# Side-chain replacements in a minibinder against a Halobacteriales ester cyclase

A loop phenylalanine marks this site on an ester cyclase from Halobacteriales. It shares the surface with methionines, leucines, prolines and several acidic residues, which the minibinder meets mainly through its first two helices.

Target sequence: MEDVDENKEVVNRLINEFVNEGNEAVADELLAADYVRYDPDAPSGTQDADEFKAMIRTFGEAFPDAEVKIEEMIGEGDLVVFRGTETGTHEGEFVGHEPTGETFEITGLAMHRVRDGQITETWANWDMLGMMQQLGIVPTPDELTELSD

Starting binder: GPRPGESREEWKARIHEILQRGIPLLLYIEFKFREDPMYPELMKLAREIIIALLFDRERAERLKKRFEEVVEKTKAPEETKRGLLETLDRLMAV

The predicted pose of the binder on its target:
């Protein structure tokens, strides 16, 4: 029998202590040894735990104040899903662009499978194109069509 | 501009698709090649390819060949190089 409240707490801790605060010891505690993260924007669409930690570390260098806020969280069986909002300020080099000082606010969804107090799989979708457009790193279609006019 | 027979809405949608498929390419380089001496050149070429796909496909194809040459100069494992080139191929297929 899955304990949904305990599984929600595992996900809460991963987000608040690791993703938001950079505490990799928490990631080592909460991510299973065979952890896989599915993310269409990740290299080859998947990441293991070490790759996910490296991504968070690199992202935190560019956006030191980055924060994921869990807006809604539900659980059923061994699955926990949240809807979130992520904010941050462009303070470090990112994808070859010097920091702009611009802010971003995007939304996303993540589903986690939790077994024996550890997350074994994550399916995540975040609006990374929207983020880069808000930061001025990537143009919008409107900007490009207006330039062509 | 729009292709023959392409509405302005279709043109904006195509631009959006190219930009969207470009995101995994940029992030692949950012997360897997950040420490590689070739990172600046790879990132510059990736951005140029994305823009070229919007306006000049022939130029995008020439830049792709240059990108492949630069990938061969990287220190990354062969599997990582292959994954990057597959990501580029998905972008080029737009």
């Amino acid at each position: 029998m899955e304990d949904v409240d305990e599984n929600k707490e595992v996900v809460n801790r991963l987000i608040n202590e690791f993703v938001n605060e950079g505490n990799e010891a928490v990631a080592d505690e909460l991510l299973a040894a065979d952890y896989v993260r599915y993310d269409p924007d990740a290299p080859s669409g998947t990441q293991d735990a070490d790759e996910f930690k490296a991504m968070i570390r690199t992202f935190g260098e560019a956006f030191p104040d980055a924060e994921v806020k869990i807006e809604e969280m539900i659980g059923e069986g061994d699955l926990v899903v949240f809807r979130g909002t992520e904010t941050g300020t462009h303070e470090g080099e990112f994808v070859g662009h010097e920091p702009t000082g611009e802010t971003f606010e995007i939304t996303g969804l993540a589903m986690h499978r939790v077994r024996d107090g550890q997350i074994t799989e994550t399916w995540a979708n975040w609006d990374m194109l929207g983020m880069m457009q808000q930061l001025g790193i990537v143009p919008t279609p409107d900007e490009l069509t207006e330039l062509s006019d | 501009g729009p292709r023959p027979g392409e509405s302005r809405e279709e043109w904006k949608a195509r631009i959006h698709e190219i930009l969207q498929r470009g995101i995994p390419l940029l992030l692949y380089i950012e997360f897997k090649f950040r420490e590689d001496p070739m990172y600046p050149e790879l990132m510059k070429l990736a951005r140029e390819i994305i823009i070229a796909l919007l306006f000049d496909r022939e130029r995008a194809e020439r830049l792709k060949k240059r990108f492949e040459e630069v990938v061969e100069k990287t220190k990354a494992p062969e599997e990582t190089k292959r994954g990057l080139l597959e990501t580029l191929d998905r972008l080029m297929a737009v």

All structures and binding effects described here are computed, and none is measured. Each mutant is made from, and compared with, the reference, meaning the best design so far. Replacements are always in the binder.

## His16Met and Gln20Ile

In helix 1, His16 grazes target Leu129 and Pro141, while Gln20 rests against Leu129. Our model suggests that the two replacements together hinder recognition. Met16 settles against Pro141, but Ile20 only brushes Leu129 and binder Leu19 loses it. Poorer coverage of that leucine may be the cost.

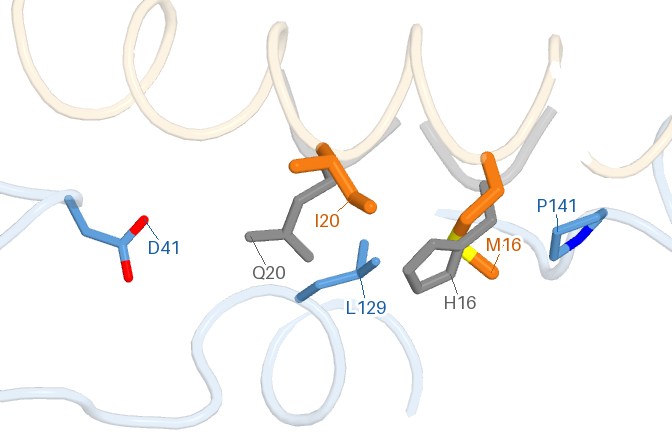
His16Met and Gln20Ile, with old side chains gray, new ones orange, and target Asp41, Leu129 and Pro141 blue. In every panel, a dashed line is a polar contact in that particular model; some don't hold up in repeat predictions, and the text doesn't count them.

## Leu27Val and Phe31His

Further along helix 1, Leu27 nestles among target Asp41, Phe94, Met128 and Met132, and Phe31 meets target Met55 and Thr58. The mutant's predicted affinity trails the reference's by a wide margin. Val27 hardly reaches the target, and His31 keeps only Met55. Both probably surrender hydrophobic contact, though their effects cannot be separated.

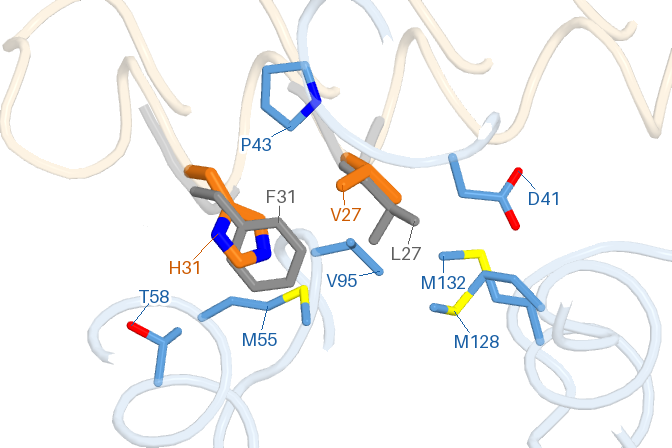
Leu27Val and Phe31His near target Asp41, Met55, Thr58, Met128 and Met132.

## Lys12Arg and Leu27His

Lys12, early in helix 1, touches target Pro141 and Thr145 and forms a salt bridge with Asp142, while Leu27 occupies its largely nonpolar pocket. This mutant is expected to associate far less readily. Arg12 keeps only the salt bridge. His27 hydrogen-bonds to the target's Asp41 backbone but loses Phe94, and a polar ring may sit poorly between the methionines.

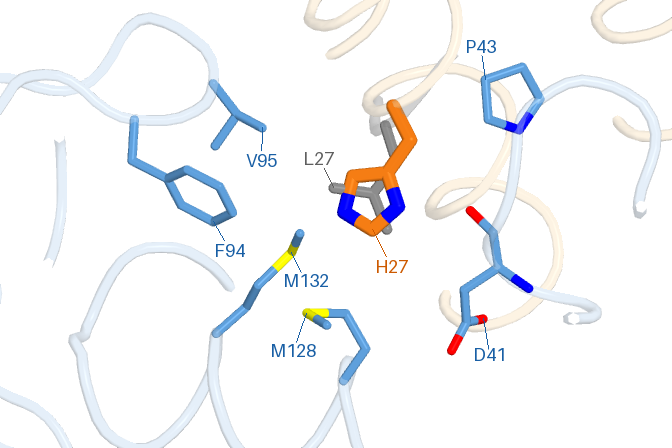
Leu27His among target Asp41, Phe94, Met128 and Met132.

## Lys12Leu

Here Lys12 alone changes, removing the charge that pairs with target Asp142. The computed effect on binding is roughly neutral. Leu12 makes no lasting contact, and the bridge from binder Arg8 to target Asp149 also disappears. These ion pairs apparently contribute little, as is common when water competes for the charges.

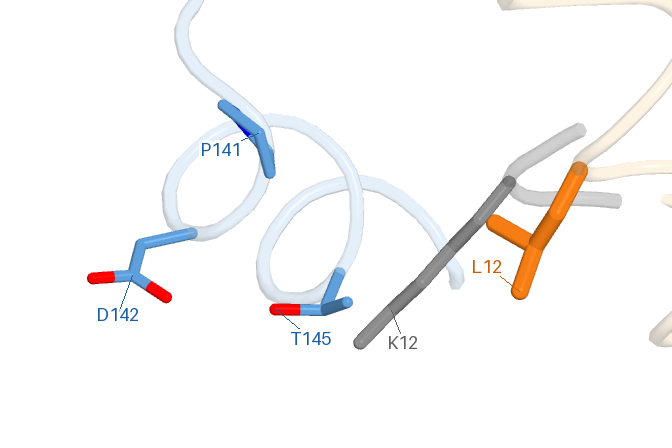
Lys12Leu beside target Pro141, Asp142 and Thr145.

## Met43Val

Met43, in helix 2, leans on target Val95. Our model suggests that valine leaves recognition about the same, so the starting design remains the reference. Val43 touches both Val95 and Gly96, and a short side chain seems sufficient to reach this target loop.

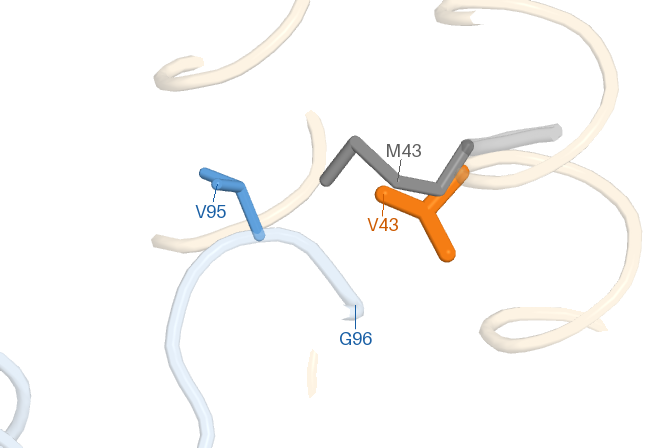
Met43Val beside target Val95 and Gly96.

## Leu19Ile and Met43Leu

Leu19, in helix 1, spans target Leu129 and Val138, while Met43 contacts target Val95. Predicted affinity falls far below the reference's. Leu43 keeps Val95, but Ile19 trades Leu129 for target Leu144. Branching nearer the backbone may misdirect the side chain, although this pair cannot assign blame.

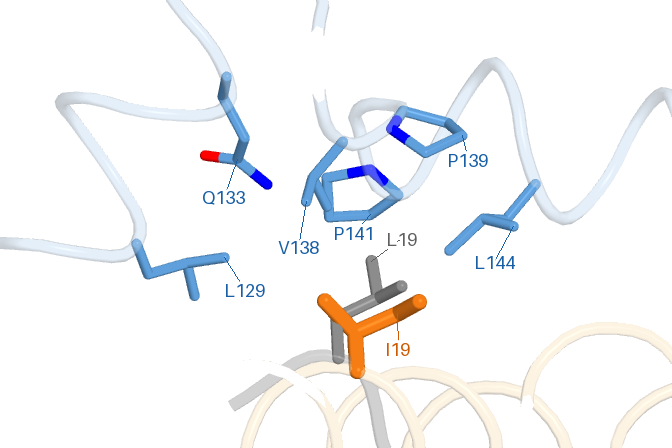
Leu19Ile near target Leu129, Val138 and Leu144.

## Leu27Tyr

Tyrosine replaces the leucine lying among target Asp41, Phe94, Met128 and Met132. The mutant is expected to associate less readily. Tyr27 keeps all those partners and adds target Val95, so the contacts do not explain the loss. Its bulk or its hydroxyl may suit the pocket poorly.

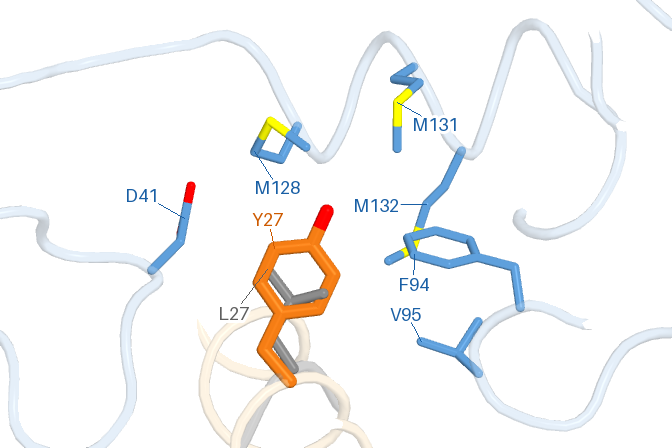
Leu27Tyr among target Asp41, Phe94, Val95, Met128 and Met132.

## Tyr28Phe

Tyr28, in helix 1, lies against target Pro43, and phenylalanine removes only its hydroxyl. The computed effect is positive, and this mutant becomes the reference. Phe28 keeps the same contact. One possible explanation is that the ring does the useful work against proline, while the hydroxyl is costly to shield from water.

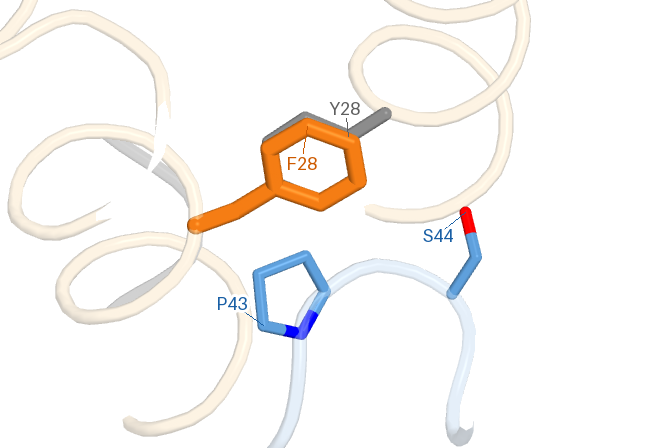
Tyr28Phe beside target Pro43 and Ser44.

## Arg47His

In the current reference, Arg47 of helix 2 hydrogen-bonds to the target's Gly96 backbone and touches His97. Our model suggests that histidine enhances recognition, and it is carried forward. His47 bonds to the target's Val95 backbone instead. Being less flexible than arginine, it may give up less freedom to engage this loop.

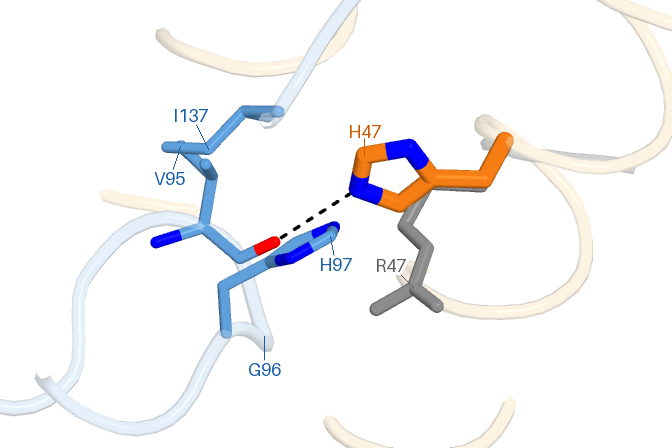
Arg47His near target Val95, Gly96, His97 and Ile137.

## Glu30Asn

Glu30, late in helix 1, contacts target Phe94 and Val95 and hydrogen-bonds to the latter's backbone. Predicted affinity with asparagine roughly equals that of the reference, which stands. Asn30 preserves these interactions, suggesting that the charge is dispensable. New polar links from binder Arg34 and Tyr39 to target Glu93 bring no evident net benefit.

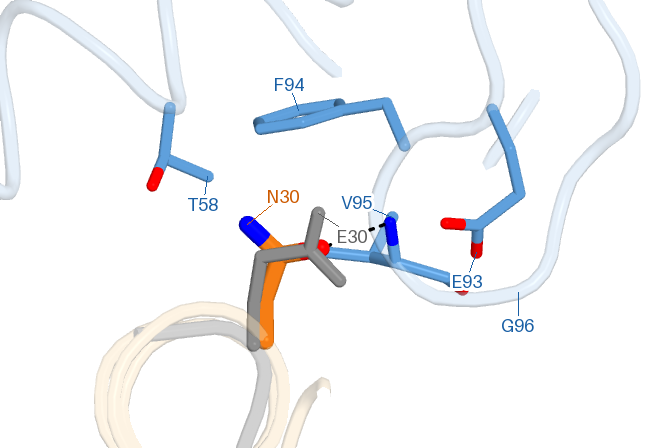
Glu30Asn near target Glu93, Phe94 and Val95.

## His47Leu

Leucine replaces the histidine that bonds to the target's Val95 backbone. This mutant is expected to associate less readily. Leu47 only skims target Val95 and His97, so it probably sacrifices the hydrogen bond without supplying enough nonpolar contact in return.

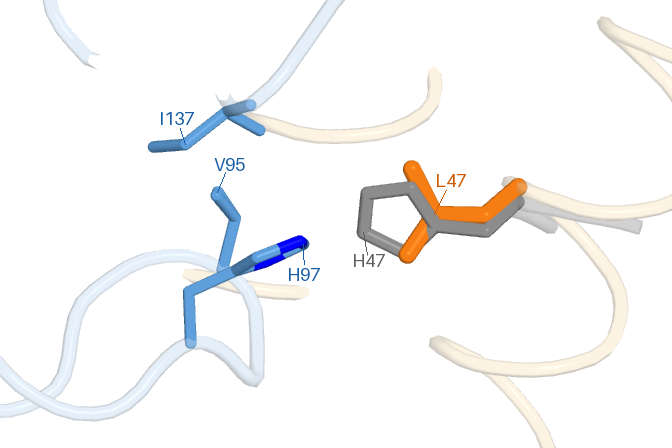
His47Leu near target Val95, His97 and Ile137.

## Leu19Ile

Leu19, now touching target Leu129, Val138 and Pro139, changes on its own. The computed effect is negative. Ile19 again contacts target Val138 and Leu144 and leaves Leu129, which binder Gln20 also loses. Because leucine and isoleucine are nonpolar isomers, shape is the likely cause.

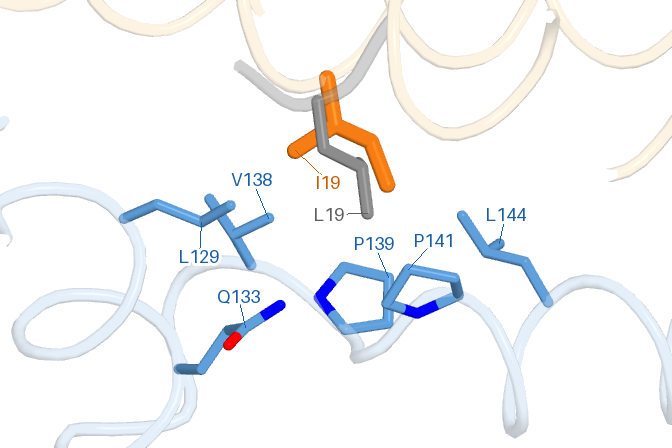
Leu19Ile among target Leu129, Val138, Pro139 and Leu144.

## Ile23Val and Leu54Val

Ile23 in helix 1 meets target Met128, Leu129 and Met132, and Leu54 in helix 2 meets target Leu144. Predicted affinity with both valines exceeds the reference's, and both are kept. The old contacts survive, Val23 adds target Asp41, and binder Leu19 gains target Thr140, Pro141 and Leu144. Smaller side chains may let the helices settle closer, but neither replacement can be credited alone.

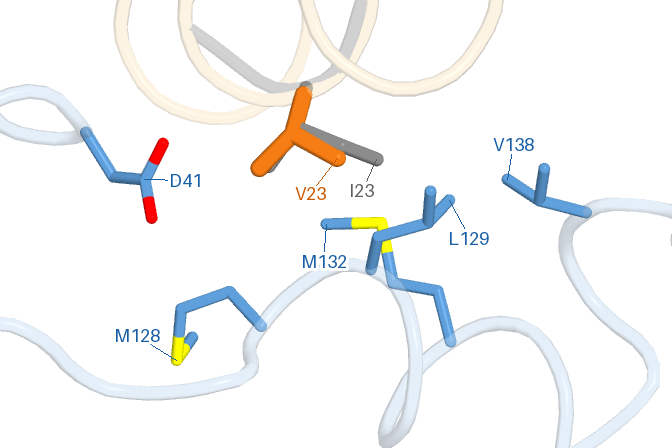
Ile23Val among target Asp41, Met128, Leu129 and Met132.

## Ile51Glu

Ile51, in helix 2, touches target Pro139. The glutamate mutant is expected to associate about as readily as the reference, and is not retained. Glu51 finds no stable partner, which suggests that the proline contact is a minor one.

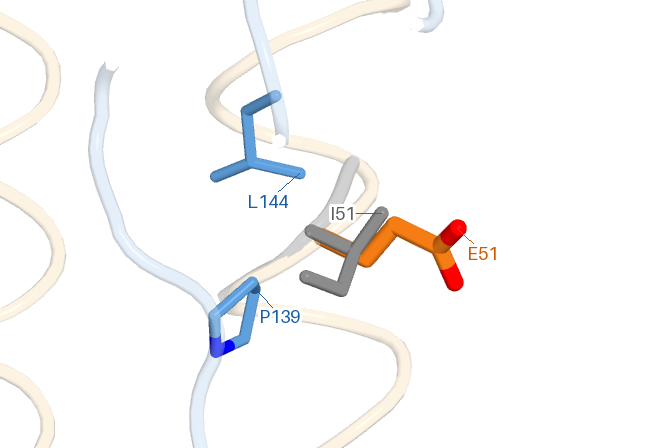
Ile51Glu near target Pro139 and Leu144.

## His47Met

Methionine now replaces the histidine bonded to the target's Val95 backbone. The computed effect is about neutral, and histidine stays. Met47 loses the bond but reaches target Ile137. That nonpolar contact may provide the compensation that leucine lacks.

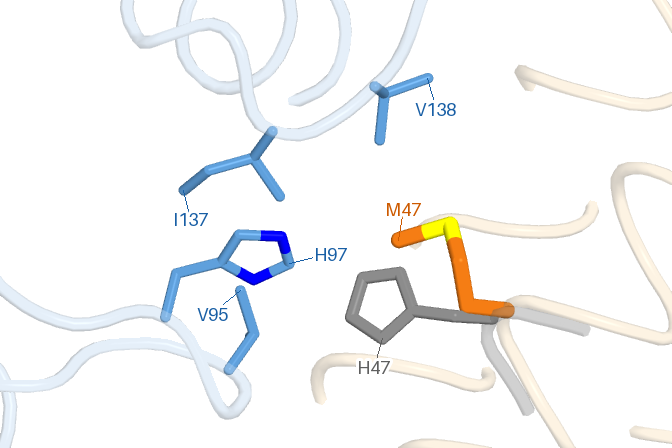
His47Met near target Val95, His97 and Ile137.

## Glu30Asp

Aspartate shortens the side chain lying against target Phe94 and Val95. Our model suggests that recognition is essentially unaffected, and the reference keeps glutamate. Asp30 loses Phe94 but holds Val95 and its backbone hydrogen bond. All three residues tried here share that bond, which may explain their similar behavior.

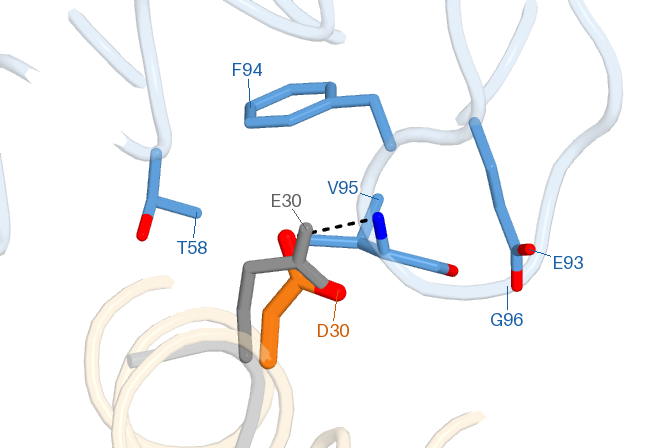
Glu30Asp near target Glu93, Phe94 and Val95.

## Trp11Ser and Met43Tyr

Trp11, in helix 1, covers target Thr145 and Ser148, while Met43 touches target Val95. Predicted affinity drops far behind the reference's. Ser11 has no steady partner, and binder Arg8 and Lys12 also lose Thr145. Tyr43 contacts target Val95 and Gly96 and bonds to the Val95 backbone. Losing the broad tryptophan ring is a plausible cause, though the tyrosine cannot be excluded.

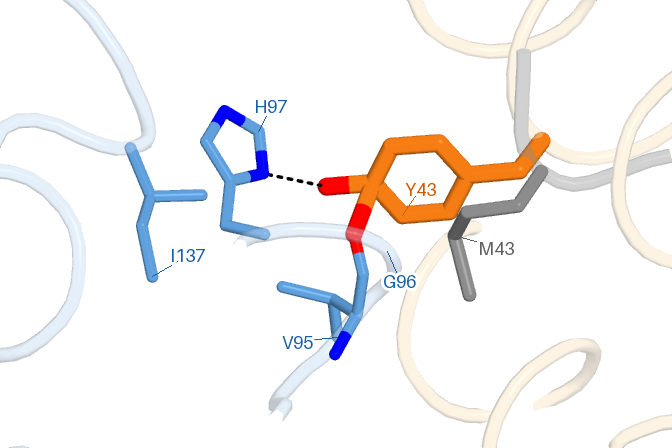
Met43Tyr near target Val95, Gly96, His97 and Ile137.

## What this target wants from a binder

The best design carries Ile23Val, Tyr28Phe, Arg47His and Leu54Val, and is predicted to bind far better than the start.

Final binder: GPRPGESREEWKARIHEILQRGVPLLLFIEFKFREDPMYPELMKLAHEIIIALVFDRERAERLKKRFEEVVEKTKAPEETKRGLLETLDRLMAV

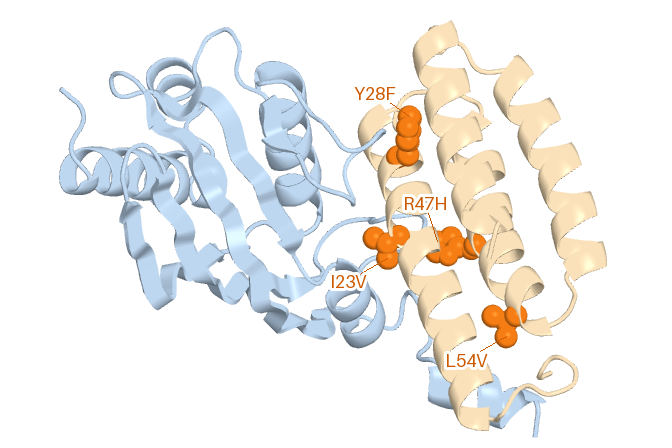
The final complex, with the target pale blue, the binder pale orange, and side chains that differ from the start as orange spheres.

The predictions favor a closely fitted nonpolar face on binder helix 1. Leu19 lies against target Leu129 and Val138, Leu27 sits among target Phe94, Met128 and Met132, and Phe28 covers target Pro43. Valines at binder positions 23 and 54 are favored as a pair. Binder Trp11 and Phe31 seem worth keeping, although the evidence comes only from double mutants.

At the target's Val95 loop, the models accept glutamate, aspartate or asparagine at binder position 30, each bonding to the backbone. They prefer histidine or methionine at position 47, and allow methionine or valine at 43. Positions 12 and 51 each tolerate losing their contacts.

The predictions argue against isoleucine at 19, leucine at 47 and tyrosine at 27, and less directly against valine or histidine at 27 and the Met16 and Ile20 pairing. Across this site, they reward fit more consistently than added bulk or charge.